Client: My target is an Hsp20/alpha crystallin family protein from a Deltaproteobacteria bacterium: MAEERKRVVVPMVNMMHDDGDTGLRIEVDLAGASKDSIELDMGTAGFCVRAEADSFRYESCFMLAHEVKPQEAKARFESGLLTVTVPFRESIHGHKVSIQ

My starting nanobody is: QVQLQESGGGLVQPGGSLRLSCAASGDTSGVGFFGWYRQAPGHQRELVAVKIDEDREFYTESVKGRFTISRDNARKMVYLQMNSLKPEDTAVYYCNAAGAGEGGNSPFYVAYWGQGTQVTVSS

Predicted structure:
């Protein structure tokens, strides 16, 4: 049995609305990670990420303030940065409610 | 306000199984994440399993293949089935619920924790 495992680091995350407020752009700092090691699991209310570096690994889950359409998420990894775009499930601007 | 109540902890031999339960009560309408975390003496609280949505789960590497998180939305229950338990699984296990605090563009969220249930794996 291995007695020692890599230290787990929580990556820095930046989230912002896209142009037009139809979805999120999420930036995850995975500096040092190999692209082939990245796993991104997107749900409607959050996501989890795992990645391996030489002497440590990333493993964490993050909440989203609004529900998204995870099946429409797109991810790109370049220069240590994982960039994810995902549309919101419903409009975030609210709506009028009819009174009966 | 969400309240969480864990049950199912106890003493078990290596190789044994336990099933943890977490009952959620109060206003759960905004909860999007349920999860289990654990804390052993001398260690910081660590992620064990998160139910990301109804079809997606996330597990820390040391429990993958041995633990299963599940959720019963109708009963407001979250479970952690723990099989093939090892001494290094000994910890206080915490149920966690988190969700958006307000709708709209706000990024803030609220997290709720149970008081924890002790799991001890020893021969």
């Amino acid at each position: 049995m291995a007695e020692e495992r890599k230290r787990v680091v929580v990556p820095m995350v930046n989230m912002m609305h896209d142009d037009g407020d139809t979805g999120l752009r999420i930036e995850v700092d995975l500096a040092g990670a190999s692209k082939d090691s990245i796993e991104l699991d997107m749900g409607t209310a959050g996501f989890c990420v795992r990645a391996e570096a030489d002497s440590f690994r990333y493993e964490s889950c993050f909440m989203l303030a609004h529900e998204v359409k995870p099946q429409e998420a797109k991810a790109r990894f370049e220069s240590g940065l994982l960039t994810v775009t995902v549309p919101f499930r419903e409009s975030i601007h609210g709506h009028k409610v009819s009174i009966q | 306000q969400v309240q969480l109540q864990e049950s199912g902890g106890g003493l078990v031999q290596p190789g044994g199984s336990l099933r943890l339960s977490c009952a959620a009560s109060g206003d759960t309408s905004g909860v999007g994440f349920f999860g289990w975390y654990r804390q052993a003496p001398g260690h910081q609280r660590e992620l064990v399993a998160v139910k990301i949505d109804e079809d997606r789960e996330f597990y820390t590497e040391s429990v993958k293949g041995r633990f299963t998180i599940s959720r019963d939305n109708a009963r407001k229950m979250v479970y952690l089935q723990m099989n093939s338990l090892k001494p290094e699984d000994t910890a206080v296990y915490y149920c966690n619920a988190a969700g958006a605090g307000e709708g709209g563009n706000s990024p803030f969220y609220v997290a709720y924790w149970g008081q924890g249930t002790q799991v001890t794996v020893s021969s």

How does it sit?

Consultant: It lies across the target's strands. Numbered sequentially, binder Phe33 in CDR1 and Val50, Ile52 and Phe58 in CDR2 cover a patch around target Cys48, Cys61 and Met63. Framework Glu46 and Glu61 form salt bridges with target Arg5 and Arg50, respectively. All structures and binding effects here are computed estimates, untested by experiment.

Client: Binder Arg56 hydrogen-bonds to the backbone of target Met42. Would R56E be a gain or a loss for binding?

Consultant: A large predicted loss, with no reliable placement. Glutamate cannot donate that hydrogen bond, and target Asp41 may repel it.

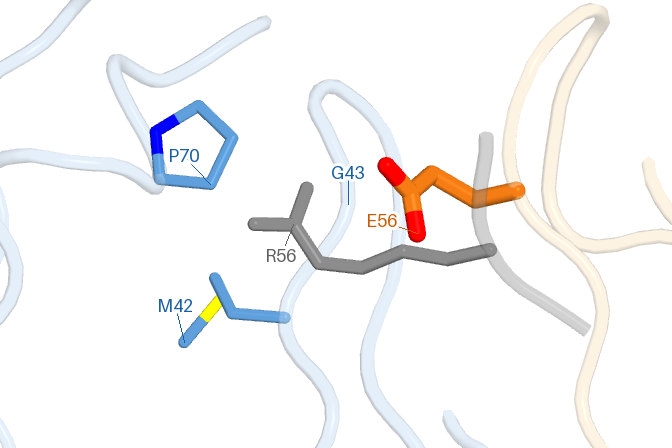
R56E is shown with the old side chain gray, the new one orange, and target Met42, Gly43 and Pro70 blue. The close-ups each come from a single predicted structure, whose polar contacts are dashed; a bond that most other predictions lack is treated as absent in the text.

Client: Gly103 in CDR3 has no steady target contact. Tell me whether G103A affects binding.

Consultant: It doesn't appear to in the predictions. Alanine finds no lasting partner either, so glycine stays.

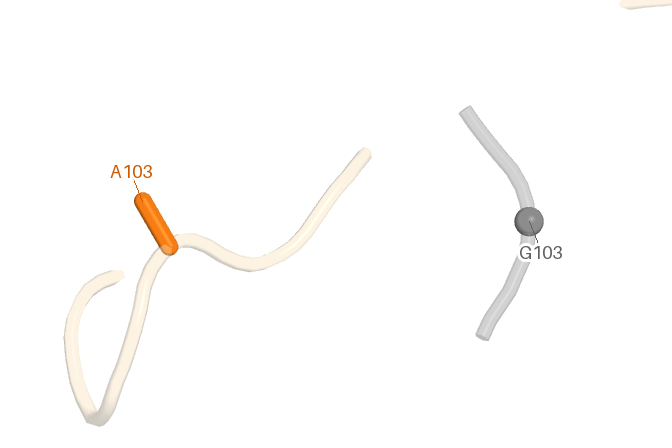
G103A is shown with the old binder overlaid on the new pose and no target residue nearby.

Client: Binder Phe33 rests against target Gly46, Cys61, Phe62 and Met63. Is the F33N variant worth pursuing?

Consultant: No, it's predicted to bind far worse, and its pose is uncertain. Small, polar asparagine probably covers this hydrophobic patch poorly.

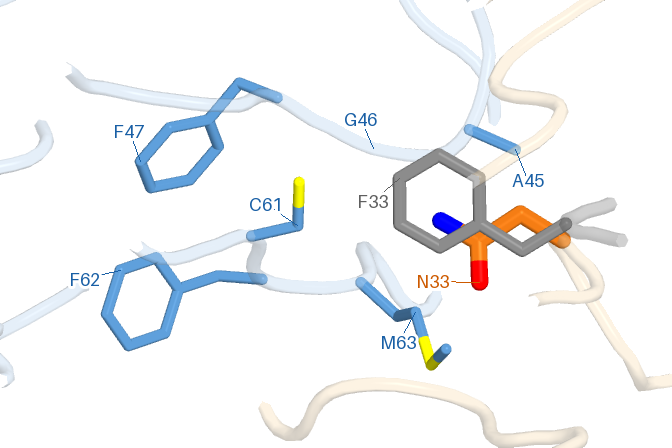
F33N is shown with target Gly46, Cys61, Phe62 and Met63.

Client: Binder Ile52 touches target Asp41 and Cys48. What's the verdict on I52R?

Consultant: Unfavourable, with much weaker predicted binding and no dependable pose. Arginine could in principle pair with the aspartate, but probably fits poorly where a compact hydrophobe sits.

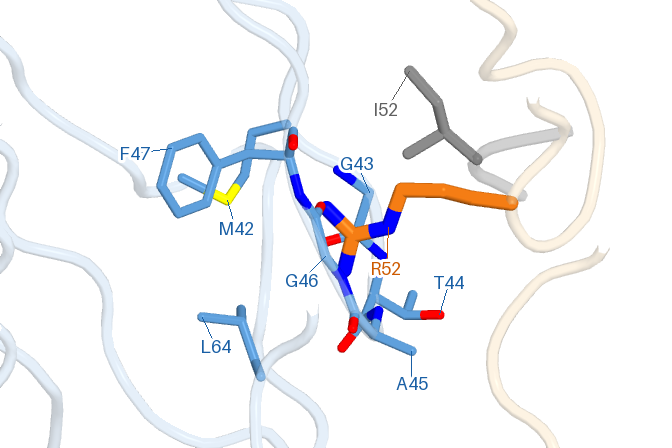
I52R is overlaid on the earlier pose, near target Met42, Gly46 and Phe47.

Client: Phe34 in CDR1 makes no consistent target contact. Would F34Y be a gain or a loss?

Consultant: A predicted gain, making this variant the reference, the design to beat. Tyrosine makes no consistent contact either, so the contacts don't explain it.

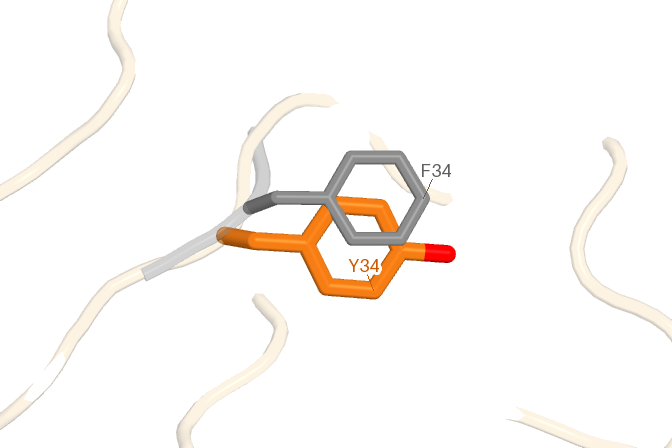
F34Y is shown with no target residue close enough to draw.

Client: Tyr59 in CDR2 hydrogen-bonds through its backbone to target Arg50. Does Y59Q affect binding?

Consultant: It seems to: predicted binding weakens. The backbone bond survives, so the ring may matter indirectly, perhaps by supporting the binder's local shape.

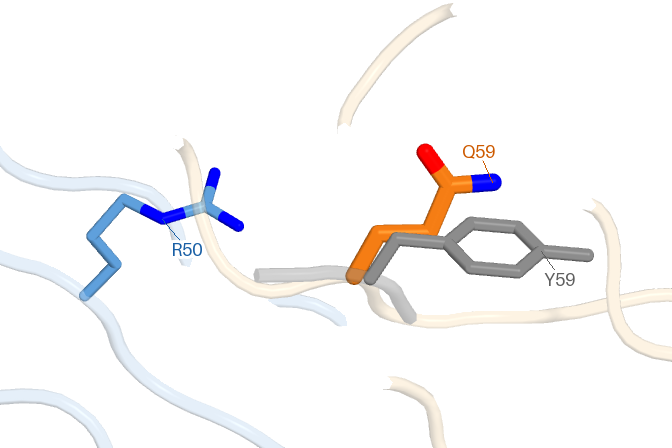
Y59Q is shown beside target Arg50.

Client: Binder Phe58 now lies against target Asp41, Cys48, Arg50, Glu59 and Cys61. Is F58L worth pursuing?

Consultant: No, modelled binding is far worse, with no convincing placement. Leucine probably cannot span the surface that the flat ring covers.

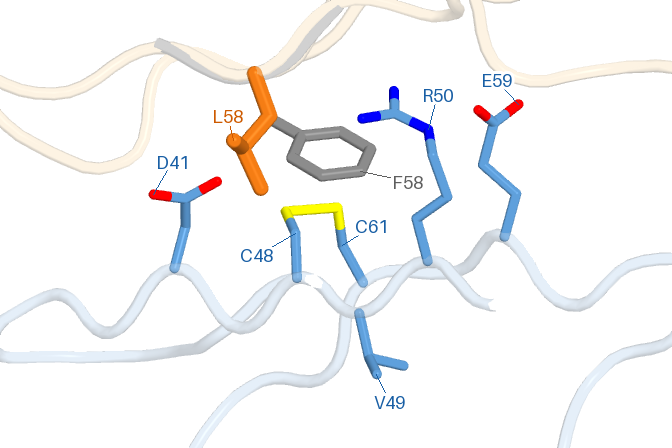
F58L is overlaid on the earlier pose, with target Asp41, Cys48, Arg50, Glu59 and Cys61.

Client: Asp53 in CDR2 hydrogen-bonds to the backbone of target Thr44. What's the verdict on D53G?

Consultant: Unfavourable, with weaker predicted binding. Glycine only grazes that threonine, and binder Val50 loses contact with target Cys48. The lost bond and added flexibility may loosen the loop.

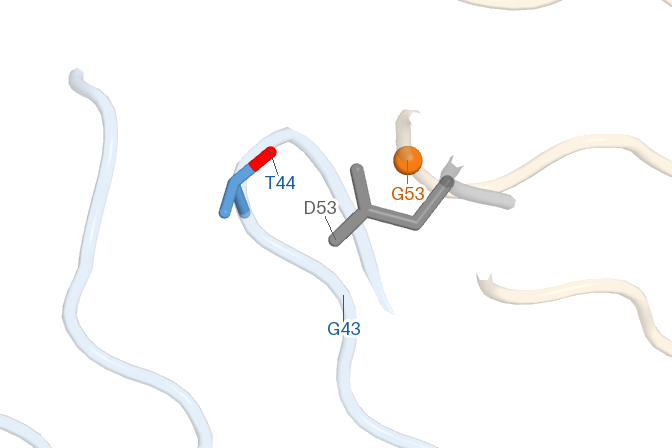
D53G is shown with target Gly43 and Thr44.

Client: In the reference, binder Phe33 contacts target Cys61, Phe62 and Met63. Would F33M be a gain or a loss?

Consultant: A computed gain, and it joins F34Y in the reference. Methionine holds those contacts and reaches target Gly46, while binder Arg56 settles against target Asp41. A flexible hydrophobic chain may follow this surface better than a rigid ring.

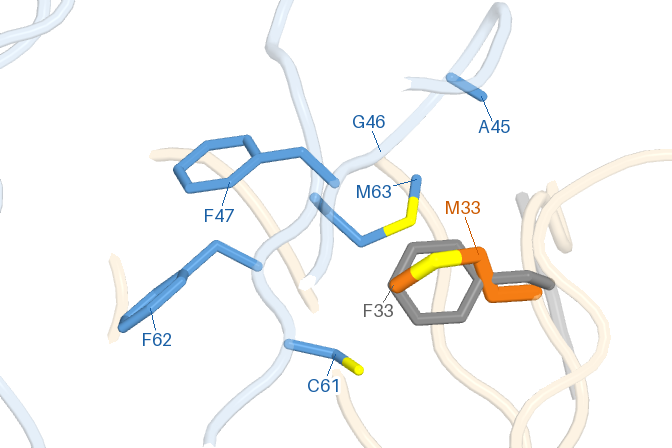
F33M is shown with target Gly46, Cys61, Phe62 and Met63.

Client: Ala98 in CDR3 touches target Met63. Tell me whether A98L affects binding.

Consultant: It seems to: predicted binding improves, and the replacement is kept. Leucine meets the same methionine, probably burying more of its nonpolar surface.

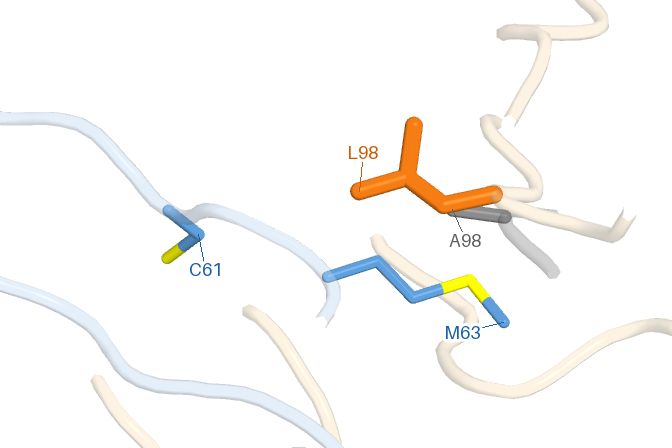
A98L is shown beside target Cys61 and Met63.

Client: Binder Met33 now touches target Gly46, Phe62 and Met63; binder Phe58 touches target Asp41, Cys48, Arg50 and Glu59; and binder Leu98 touches target Met63. Is M33Y+F58N+L98V worth pursuing?

Consultant: No, it's expected to bind far worse, and no trustworthy pose emerges. Losing the ring at 58 is a plausible cause, but the three replacements can't be judged separately.

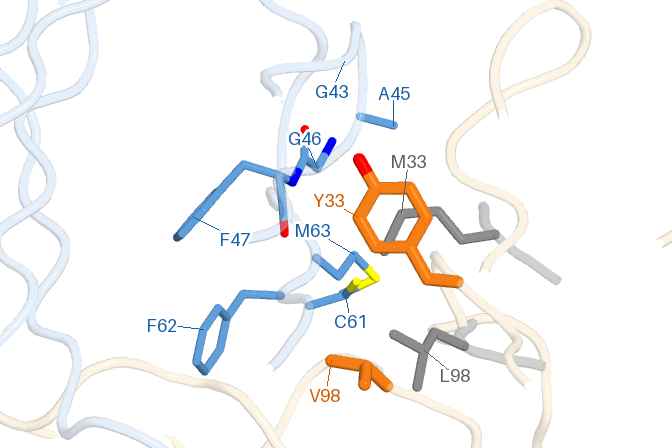
M33Y and L98V are shown with target Gly46, Cys61, Phe62 and Met63.

Client: Binder Phe58 has those same partners. In CDR3, Gly99 just brushes target Met63, and Tyr109 leans on it. What's the verdict on F58W+G99S+Y109I?

Consultant: Favourable: predicted binding improves, and all three enter the reference. Trp58 spreads over target Glu39, Asp41, Cys48, Val49, Arg50 and Cys61, and hydrogen-bonds to target Glu59. Ser99 and Ile109 meet the methionine much as their predecessors do, and binder Leu47 gains contact with target Cys61. The broader ring with its hydrogen-bond donor may explain the gain, though this variant doesn't isolate it.

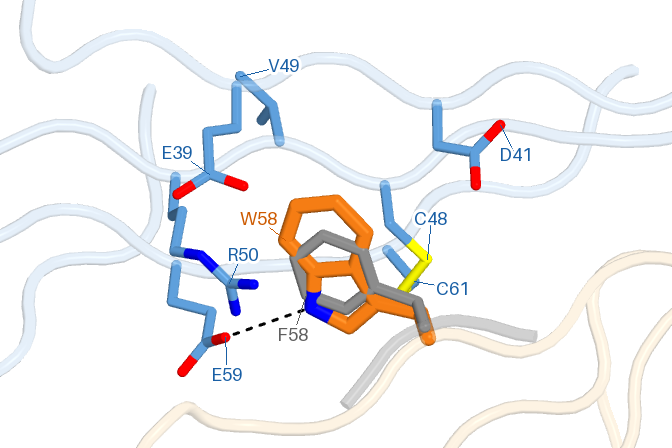
F58W is shown with target Glu39, Asp41, Cys48, Val49, Arg50, Glu59 and Cys61.

Client: Gly30 in CDR1 scarcely reaches target Met63. Does G30S affect binding?

Consultant: It doesn't appear to; computed binding is about the same. Serine remains just as peripheral and isn't adopted.

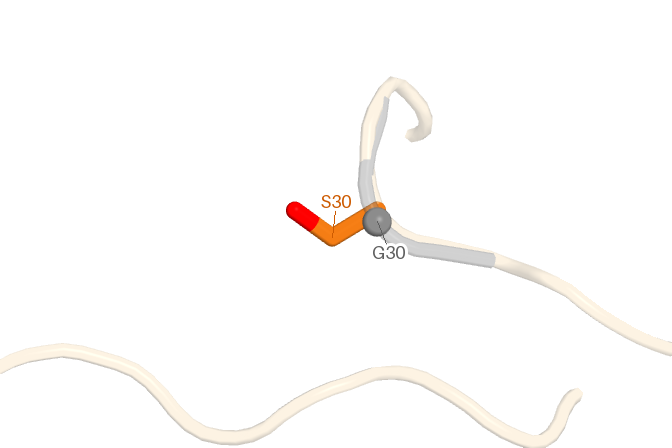
G30S is shown with no target residue close enough to draw.

Client: Binder Ile52 still sits against target Asp41 and Cys48. Would I52A be a gain or a loss?

Consultant: A large predicted loss. Alanine has no stable target contact, and framework His43 and Gln44 lose their packing against target Arg5 and Val8, respectively. Removing bulk probably leaves a gap and shifts the binder.

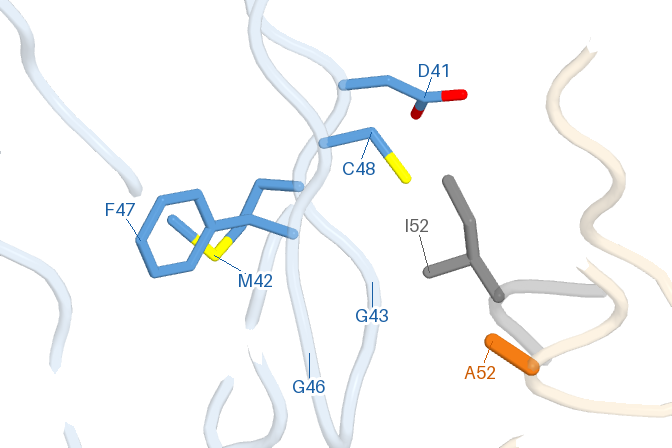
I52A is shown with target Asp41, Gly46 and Cys48.

Client: Binder Trp58 covers the area around target Cys48 and bonds to target Glu59. Is W58L worth pursuing?

Consultant: No, it's predicted to bind far worse. Leucine retains only target Cys48, and binder Leu47 comes away from target Ser60 and Cys61. This single replacement supports the idea that the broad ring matters.

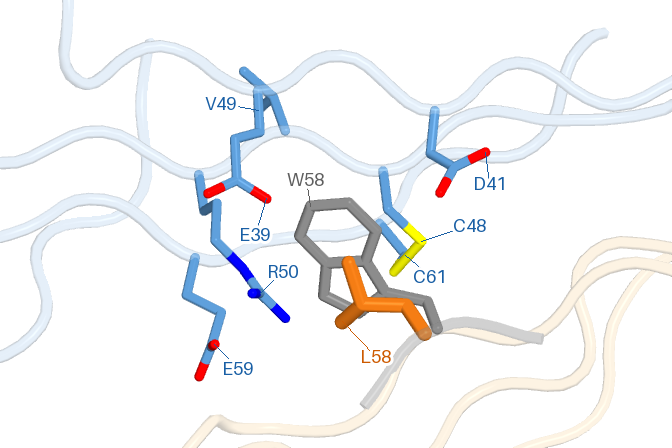
W58L is shown with target Cys48, Arg50, Glu59 and Cys61.

Client: Binder Ser99 only skims target Met63. What's the verdict on S99R?

Consultant: Neutral. Predicted binding is essentially unchanged, so serine stays. Binder Ile52 picks up target Gly46, but arginine hardly engages the methionine, which suggests this side chain contributes little.

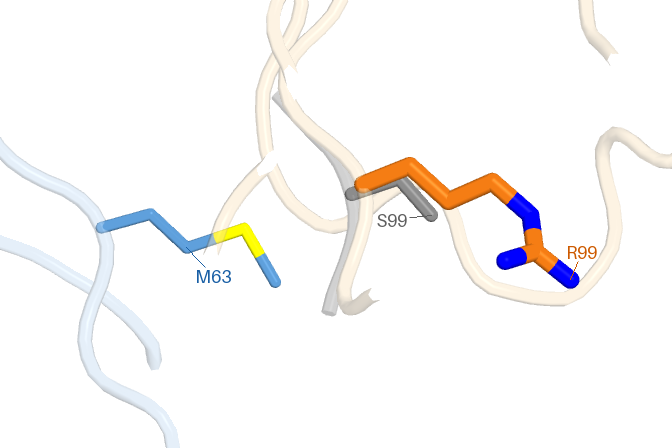
S99R is shown beside target Met63.

Client: Binder Trp58's partners include target Glu39, Asp41 and Arg50, all charged. Would W58R be a gain or a loss?

Consultant: A large loss in modelled binding. Arginine touches target Cys48 and forms salt bridges with target Glu39 and Asp41, and binder Glu46 pairs with target Arg57. However, the new positive charge sits close to target Arg50, which loses its bond to binder Tyr59. Binder Leu47 also leaves target Ser60 and Cys61. Salt bridges apparently cannot offset the repulsion and lost aromatic packing.

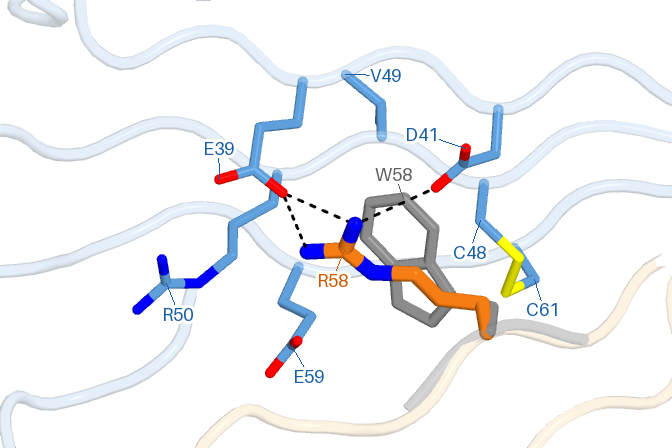
W58R is shown with target Glu39, Asp41, Cys48 and Arg50.

Client: Which design comes out best overall?

Consultant: The one carrying F33M+F34Y+F58W+A98L+G99S+Y109I, which has a confidently modelled interface and is predicted to bind far better than the start: QVQLQESGGGLVQPGGSLRLSCAASGDTSGVGMYGWYRQAPGHQRELVAVKIDEDREWYTESVKGRFTISRDNARKMVYLQMNSLKPEDTAVYYCNALSAGEGGNSPFIVAYWGQGTQVTVSS

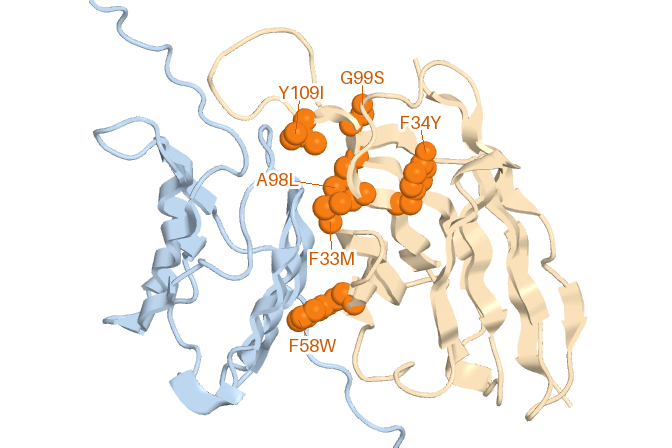
The final complex shows the target in pale blue and the binder in pale orange, with side chains that differ from the start as orange spheres.

Client: So what does this target want from a binder?

Consultant: The predictions favour hydrophobic coverage of its strands. That means a broad aromatic at binder position 58, preferably tryptophan, over target Cys48 and Arg50, with binder Ile52 filling the space beside target Asp41. Around target Met63, they favour flexible methionine at binder position 33 and leucine at 98.

They also favour keeping binder Asp53 and Arg56 for hydrogen bonds to the target's backbone, and tyrosines at binder positions 34 and 59, whose benefit the contacts don't explain. The single replacements at binder positions 30, 99 and 103 make little predicted difference. The predictions disfavour a small polar residue at 33, a tiny or charged one at 52, charge reversal at 56, and giving up the ring at 58, even in exchange for salt bridges.